# A minibinder at the surface of shikimate kinase

The target, shikimate kinase from Nitrososphaerota: MIVITGNPGVGKHTISKKLSQKLGFPILDLNQIAIQNKVYQKNDHTLDVDTKKLAEITKKLVKKDTIVVGHLAPYVIERSQPSLAIILRKNPYKLIPIYKKRKYTQKKIIENIGSEILGIIEYDSIVRFGMKKTRQINATNLSPNQIINKIMLAIKRKFKGDKVDWLDLVANKGDLAKFFPNKK

The starting binder, 67 residues long: MSSGFINPRPRPVTPEEQAGLDRAEREAREAGLSNLETAERIFRFALEAEVPSEAFFEAQLKALLGL

Modelled complex:
């Protein structure tokens, strides 16, 4: 099993499709499974996924040599299941226009941008899967083929991951209060 | 579709884990480390101890803002 995770807009689905073609592995999309099995609750303008039920269903569906894609992977996939977990990261200033084009509410934009800046997906993935199995890729300025090449190197244990530091970027621009206005 | 779990539901932080977060911050401050270096020390402690993400991020953000 190979996990492809990251916040919305980082290119998980494009990369998963290309990796599937290269390896001959089927794709299991966690969001599609949640929708198809109705393991969510509608709350305002969001879908709140029951990750416990999704984990139970996903465990029955995964096969040897599966690509699992979705931002929920660190909360659904068990530590022992993947041999590799790839975290796609993207510059939060590049994500903002993507989220606006997707017509996310301002609340949803701030929450997802804040999550990327703080590295919540990095932290939760490393806690879930361990540092040895987890590799980050900064996708901001990479083509899909360049990202696939880094994943192939990671499979061969020849790529140790990118260091991603959006806190330093945002702090140097003076924008921390813009994305975290209610924190002291 | 939800781009995610609106609120990851980690287990509650233990008093011991919170004390460890506080100690990591205090020791970094006493060593004269910057806000960013202090936040990195909190990150390293939290990751090693597998502190619930909500408590880790609250401590990290407070240290980064100098609160």
């Amino acid at each position: 099993m190979i996990v492809i995770t990251g916040n919305p807009g980082v290119g998980k689905h494009t990369i998963s499709k290309k990796l599937s073609q290269k390896l001959g592995f089927p794709i299991l999309d966690l969001n599609q499974i949640a929708i198809q099995n109705k393991v969510y609750q509608k709350n305002d303008h969001t879908l709140d996924v029951d990750t416990k039920k999704l984990a139970e269903i996903t465990k029955k569906l995964v096969k040897k040599d599966t690509i699992v894609v979705g931002h929920l992977a660190p909360y659904v996939i068990e530590r022992s299941q993947p041999s590799l977990a790839i975290i796609l990261r993207k510059n939060p200033y590049k994500l903002i226009p993507i989220y606006k084009k997707r017509k996310y509410t301002q609340k949803k934009i701030i929450e997802n941008i804040g999550s990327e800046i703080l590295g919540i997906i990095e932290y939760d993935s490393i806690v879930r899967f361990g540092m040895k199995k987890t590799r980050q890729i900064n996708a901001t300025n990479l083509s899909p083929n360049q990202i696939i090449n880094k994943i192939m190197l990671a499979i061969k244990r020849k790529f140790k991951g990118d260091k991603v530091d959006w806190l330093d970027l945002v702090a140097n621009k003076g924008d921390l209060a813009k994305f975290f206005p209610n924190k002291k | 579709m939800s781009s995610g779990f609106i609120n990851p539901r980690p287990r509650p932080v233990t008093p011991e884990e919170q004390a460890g977060l506080d100690r990591a911050e205090r020791e970094a401050r006493e060593a004269g480390l910057s806000n960013l270096e202090t936040a990195e020390r909190i990150f390293r402690f939290a990751l090693e101890a597998e502190v619930p993400s909500e408590a880790f991020f609250e401590a990290q953000l407070k240290a980064l803002l100098g609160l």

The site centers on a target helix that presents L118, I120, Y123, I126 and V127, with charged residues nearby. The binder's second and third helices lie against this patch, while its N-terminal loop reaches toward target T46, D48, L72 and Y75.

All structures and binding outcomes here are computer predictions, not measurements. Each step is compared with the parent sequence, meaning the best design up to that point, and every mutation is in the binder.

## The N-terminal loop

What happens when I6L moves the branch point of a loop side chain? The predicted effect is neutral, and the parent sequence stays. I6 rests on target T46 and D48. In a shifted pose, L6 meets target N31, I35, L47 and V49, and its backbone hydrogen-bonds to target H71. Touching more residues does not necessarily make a better interface.

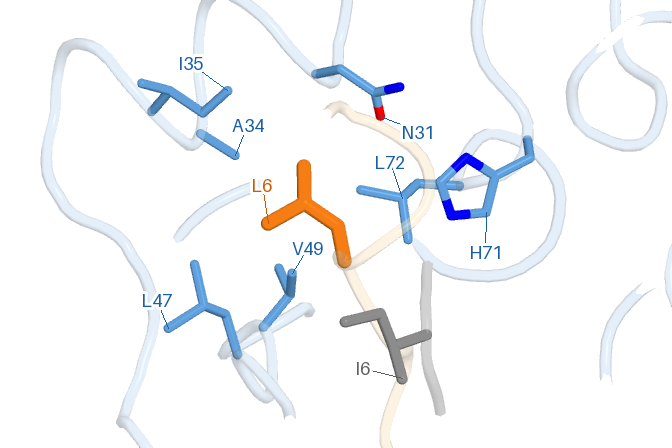
I6L, with the old binder laid onto the new pose, shows the old side chain in gray, the new in orange, and target residues including N31, I35, L47, V49 and H71 in blue. Throughout, dashed lines are the polar contacts of just the one model drawn; some don't hold up in repeat predictions, and the text doesn't count them.

How does I6P fare at the same position? It is computed to be favorable and joins the parent sequence. P6 lies against target L47 in place of T46 and D48, and binder F5 gains contact with target Y40. Proline restricts the backbone, which may help hold this loop in a useful shape.

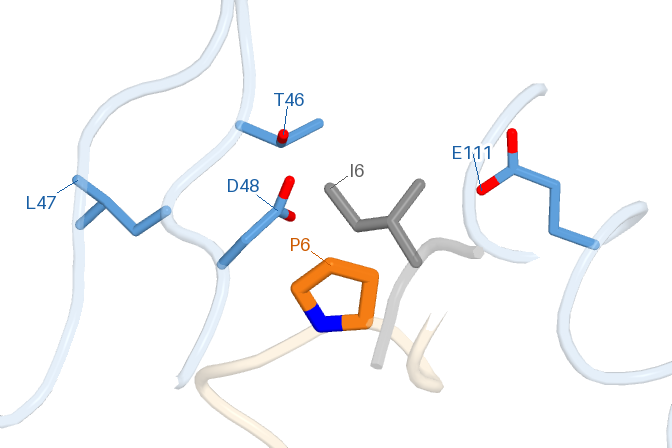
I6P beside target T46, L47, D48 and E111.

## The second helix and the loops

What does F43R, an exchange of aromatic ring for positive charge, do in the second helix? The predicted effect is positive, and R43 is carried forward. F43 leans on target Y123, whereas R43 forms a salt bridge with target E122. Pairing with the acid beside the hydrophobic patch appears to be worth more than the ring contact.

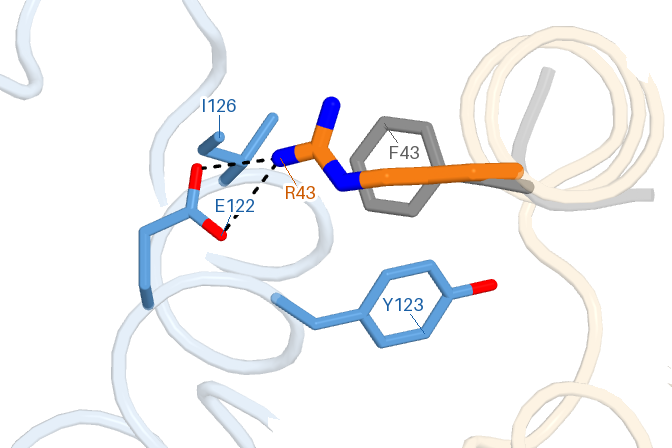
F43R with target E122, Y123 and I126.

What about E50Y, in the loop after that helix? It is computed to be strongly unfavorable. Tyrosine keeps the contact with target V127 but loses glutamate's salt bridge to target R79, the likely source of the cost. Farther off, binder F5 and N7 lose their respective contacts with target L72 and Y75.

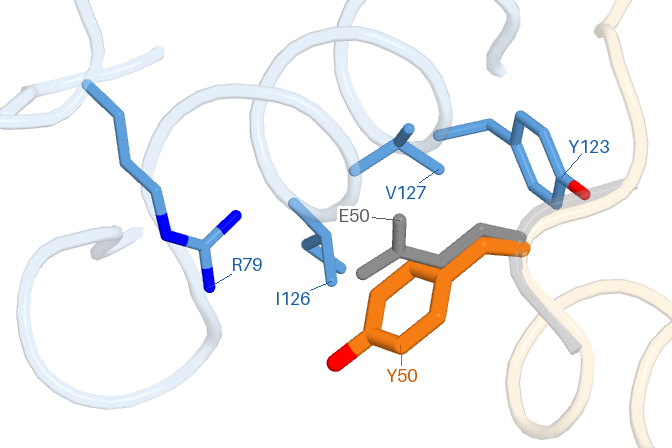
E50Y near target R79, Y123, I126 and V127.

How do M1H at the N-terminus and A46F in the second helix act together? Their predicted effect is strongly negative, and the variant cannot be placed reliably on the target. In the parent sequence, M1 has no lasting contact, while A46 sits against target Y123 and hydrogen-bonds to it through the backbone. Phenylalanine may be too bulky for that close approach, but neither mutation is tested alone.

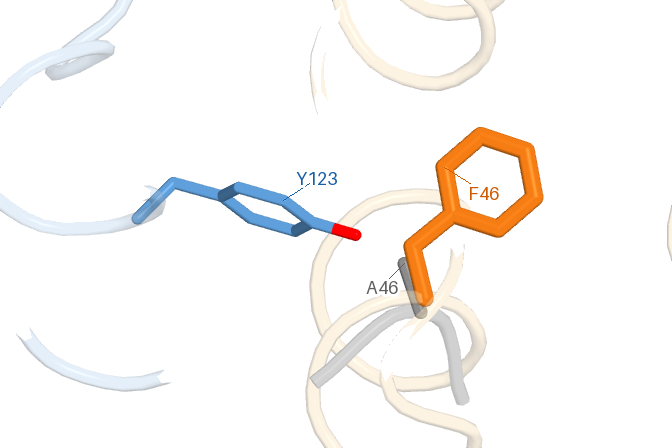
A46F next to target Y123.

What follows from L47Y, one residue along the helix? This step is computed to be unfavorable. Like leucine, Y47 contacts target Y123 and I126, and it adds a hydrogen bond to target E122. The local contacts do not explain the decline, though binder N7 does lose touch with target Y75.

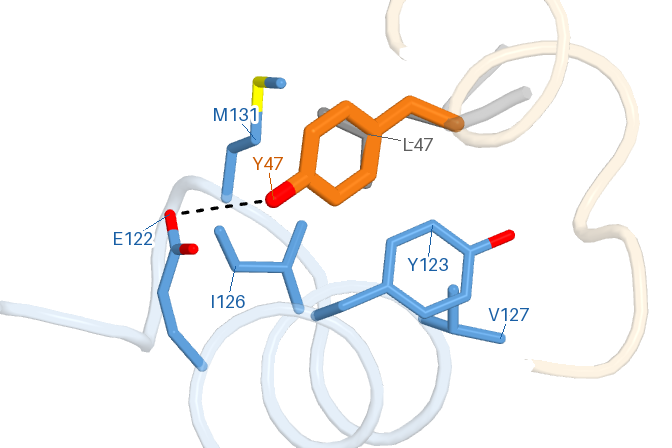
L47Y among target E122, Y123, I126 and V127.

What if P6K in the loop accompanies R43N in the helix? The predicted effect is large and negative. P6, which in this parent sequence touches target T46 and D48, gives way to a lysine that keeps T46. The backbones of binder K6 and G4 both hydrogen-bond to that of target L47. The short, neutral N43, however, loses the salt bridge to target E122 and finds no stable partner. The lost charge pair, a looser loop or both could be responsible.

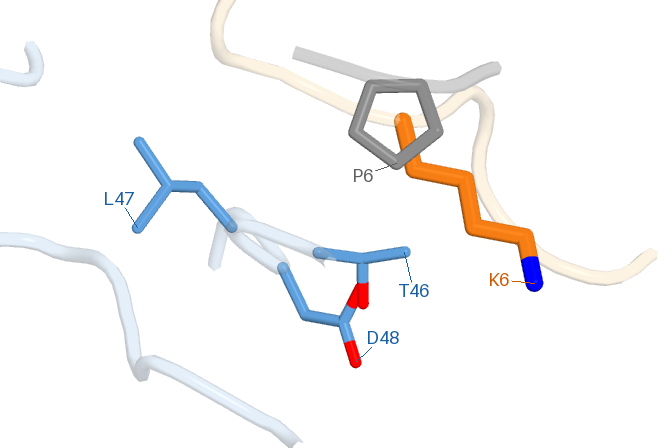
P6K beside target T46, L47 and D48.

## The third helix and the N-terminal loop

What comes of pairing R9N in the loop with F57Y in the third helix? The pair is computed to be strongly favorable, and both mutations enter the parent sequence. R9 has no consistent partner, but N9 hydrogen-bonds to target T51. Y57 retains phenylalanine's contacts with target L118 and I120 and also reaches F180.

The pose shifts as well. Binder F5 leaves target N31, A34 and I35 for I120, binder P6 meets target Y75, and the backbone of binder G4 hydrogen-bonds to target E111. Drawing the loop toward the central patch may underlie the gain, though this step cannot divide the credit between the mutations.

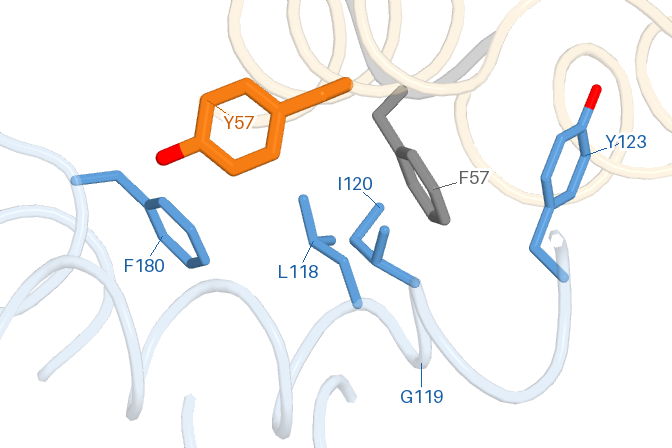
F57Y with target L118, I120, Y123 and F180.

How does the third helix respond to F56L? The predicted effect is negligible, so F56 stays. Its ring touches target I120 and Y123, while leucine keeps only Y123. Meanwhile, binder R43 gains contact with target Y123 and a hydrogen bond to the backbone of target G119, which may offset the loss.

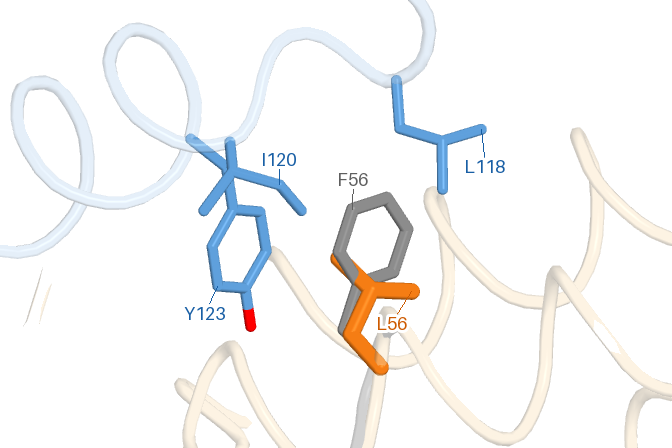
F56L facing target L118, I120 and Y123.

What does N7R do in the binder's loop? It is computed to be highly unfavorable. Asparagine rests on target Y75, whereas arginine makes no lasting contact. Its neighbors rearrange: binder P6 trades target I120 and I121 for L72, and binder P8 trades target L72 for Y75. The long, charged side chain seems to disturb how the whole loop sits.

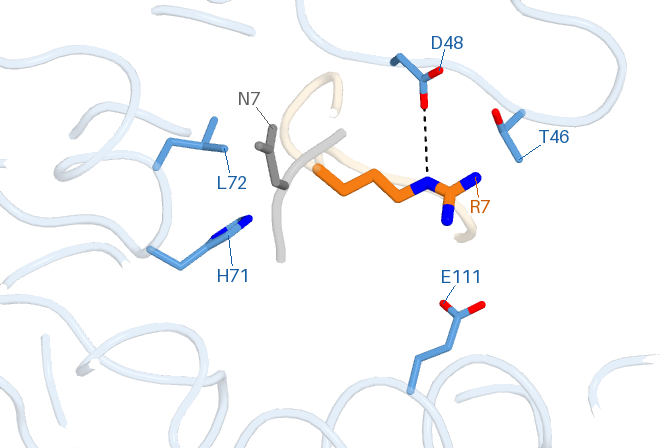
N7R, with the old binder laid onto the new pose, near target D48, H71, L72 and E111.

And S53L, early in the third helix? Here the predicted effect is strongly negative. S53 contacts target Y123 and hydrogen-bonds to target D124. Leucine touches target I120 and D124 but has no hydroxyl to offer the carboxylate, probably a poor exchange. The loop changes too: binder F5 gains target S115, binder P6 leaves target I120 and I121 for L72, and binder N7 loses target Y75.

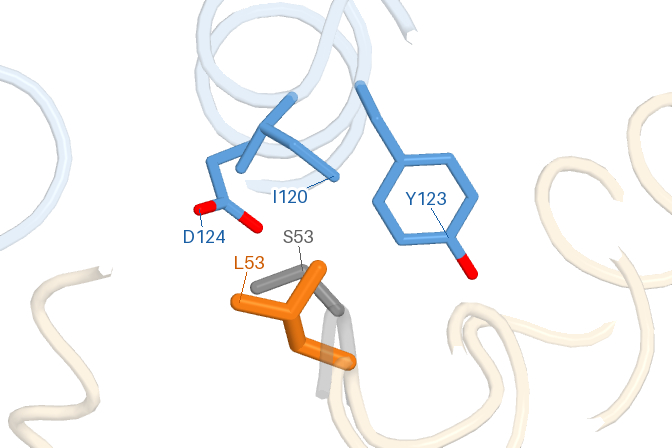
S53L with target I120, Y123 and D124.

## The loops and the polar rim

What is the result of S2D and P6L, both in the N-terminal loop? Together they are computed to be unfavorable. S2 only grazes target D48, and D2 has no stable contact. P6 nestles among target Y75, S115, I120 and I121, but L6 meets target H71 instead, and binder G4 loses its hydrogen bond to target E111. Losing the proline's packing is the likelier cause, although the aspartate may contribute.

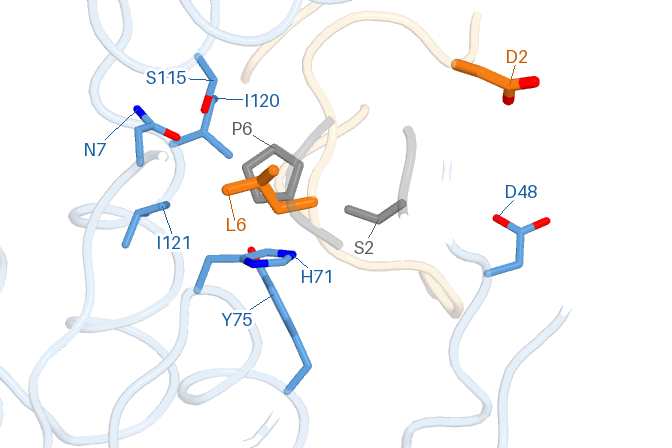
P6L and S2D with target D48, H71, Y75, S115, I120 and I121.

How do N9H and E50W, which put rings into two separate loops, affect the design? The predicted effect is strongly negative, and no dependable bound arrangement emerges. The step removes both the asparagine that hydrogen-bonds to target T51 and the glutamate that pairs with target R79. Either loss could matter, and there are no trustworthy new contacts to tell them apart.

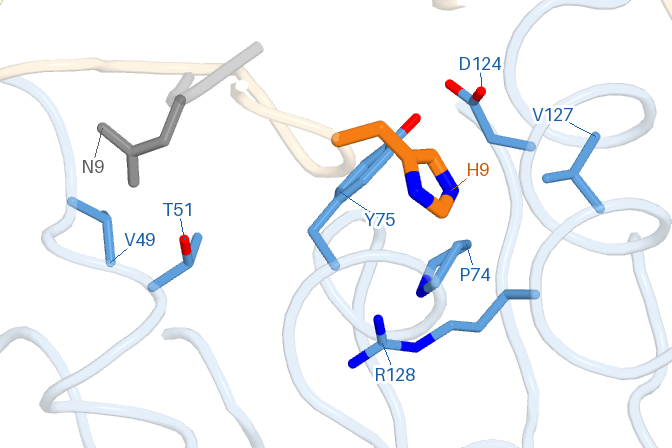
N9H, with the variant laid onto the earlier design's pose, near target V49, T51, P74 and Y75.

What if S2D comes with L47R in the second helix? This combination is computed to be unfavorable. D2 exchanges serine's faint contact with target D48 for a salt bridge to target K108, and R47 forms one with target E122. However, leucine's packing against target Y123 and I126 disappears. Since E122 already pairs with binder R43, another arginine may add too little to repay that loss, though its effect is not isolated.

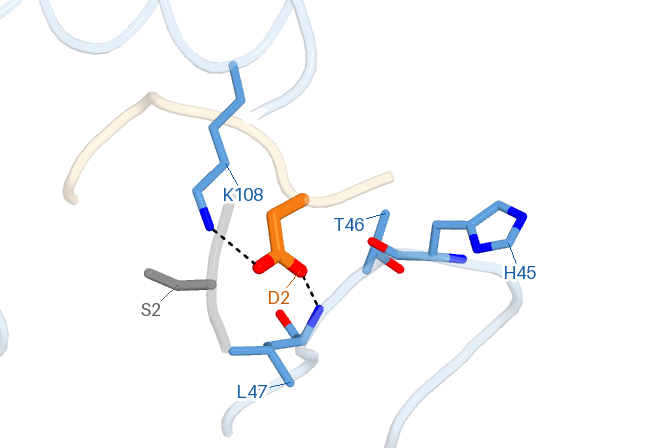
S2D, with the old binder laid onto the new pose, near target H45, T46, L47 and K108.

What does S2T do on its own? It is computed to be about neutral, and S2 remains. Serine brushes target D48, and threonine brushes target T46, L47 and D48. Such light contacts probably contribute little.

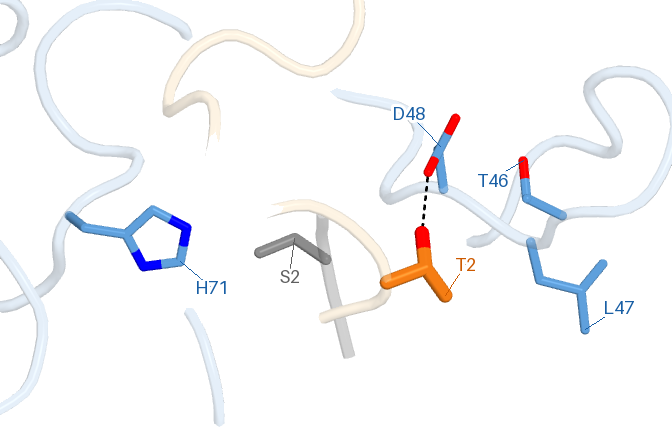
S2T beside target T46, L47, D48 and H71.

How does N9L, a nonpolar replacement of similar size, fare in the loop? Its predicted effect is sharply negative. The hydrogen bond to target T51 vanishes, and leucine finds no regular partner. Binder P6 also loses target I121, while binder P8 gains target Y75. Because Y57 is unchanged, this step suggests that asparagine matters in its own right, probably as a polar anchor for the loop.

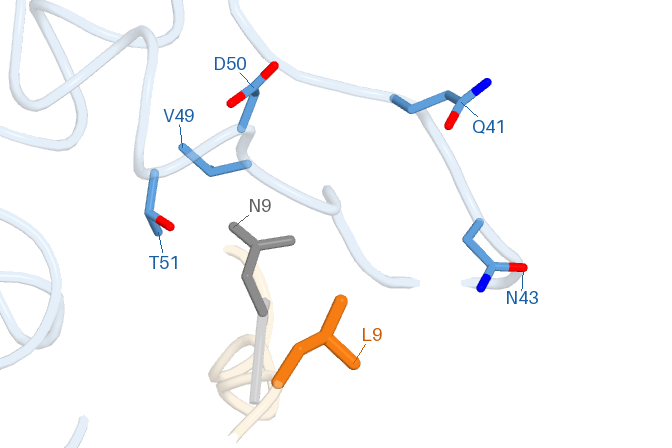
N9L near target V49, D50 and T51.

What happens when E58D shortens an acidic side chain in the third helix? Predicted binding is essentially unchanged, and the parent sequence keeps E58. Neither residue holds a contact with the target, which fits a position outside the working interface.

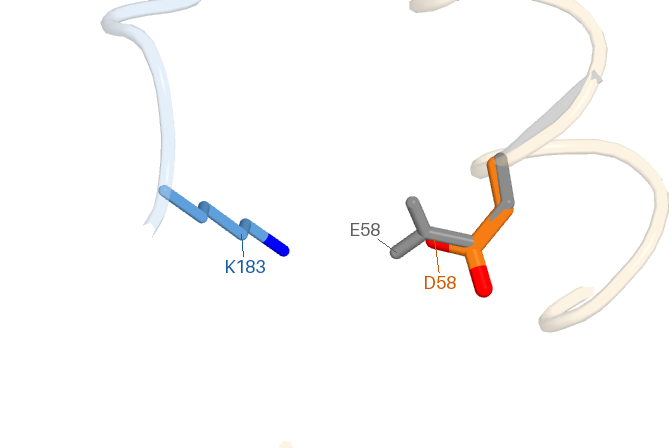
E58D with target K183.

## The interface as a whole

The best design of the series carries I6P, R9N, F43R and F57Y. It is computed to be far more favorable than the start, and its interface is modelled with confidence.

Its sequence: MSSGFPNPNPRPVTPEEQAGLDRAEREAREAGLSNLETAERIRRFALEAEVPSEAFYEAQLKALLGL

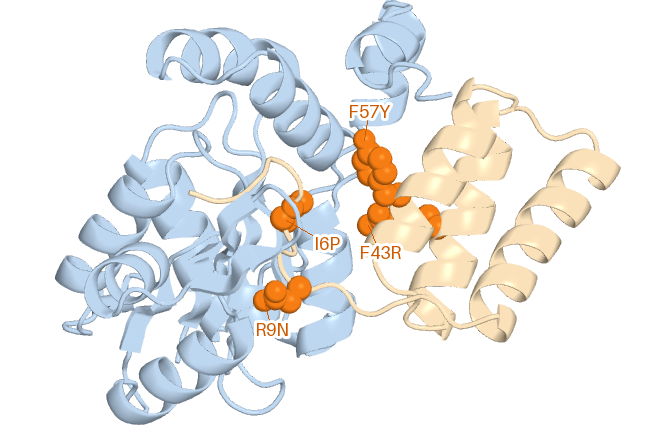
The whole final complex, with the target in pale blue, the binder in pale orange and the side chains that differ from the start as orange spheres.

The predictions favor a binder that covers the target's hydrophobic patch with closely fitting side chains. That means a small A46 against target Y123, an aliphatic residue at binder position 47 across target Y123 and I126, and an aromatic Y57 at target L118, I120 and F180. Binder position 56 accepts phenylalanine or leucine. Binder L36, L61 and L64 extend the packing toward target L167, A171 and F180, although no step varies them.

Around that patch, the predictions favor matched polar partners: binder R43 for target E122, binder E50 for target R79, the small hydroxyl of binder S53 for target D124, and the amide of binder N9 for target T51. The binder's loop does best with proline at 6 and asparagine at 7, both seated against target Y75. Conservative mutations at binder positions 2 and 58 make little difference.

The changes to avoid, by these predictions, are replacing polar anchors with hydrophobic or aromatic residues, putting arginine at binder position 7 or tyrosine at 47, and probably adding bulk at 46 or charge at 47. A new hydrogen bond or salt bridge has to be weighed against the packing it displaces.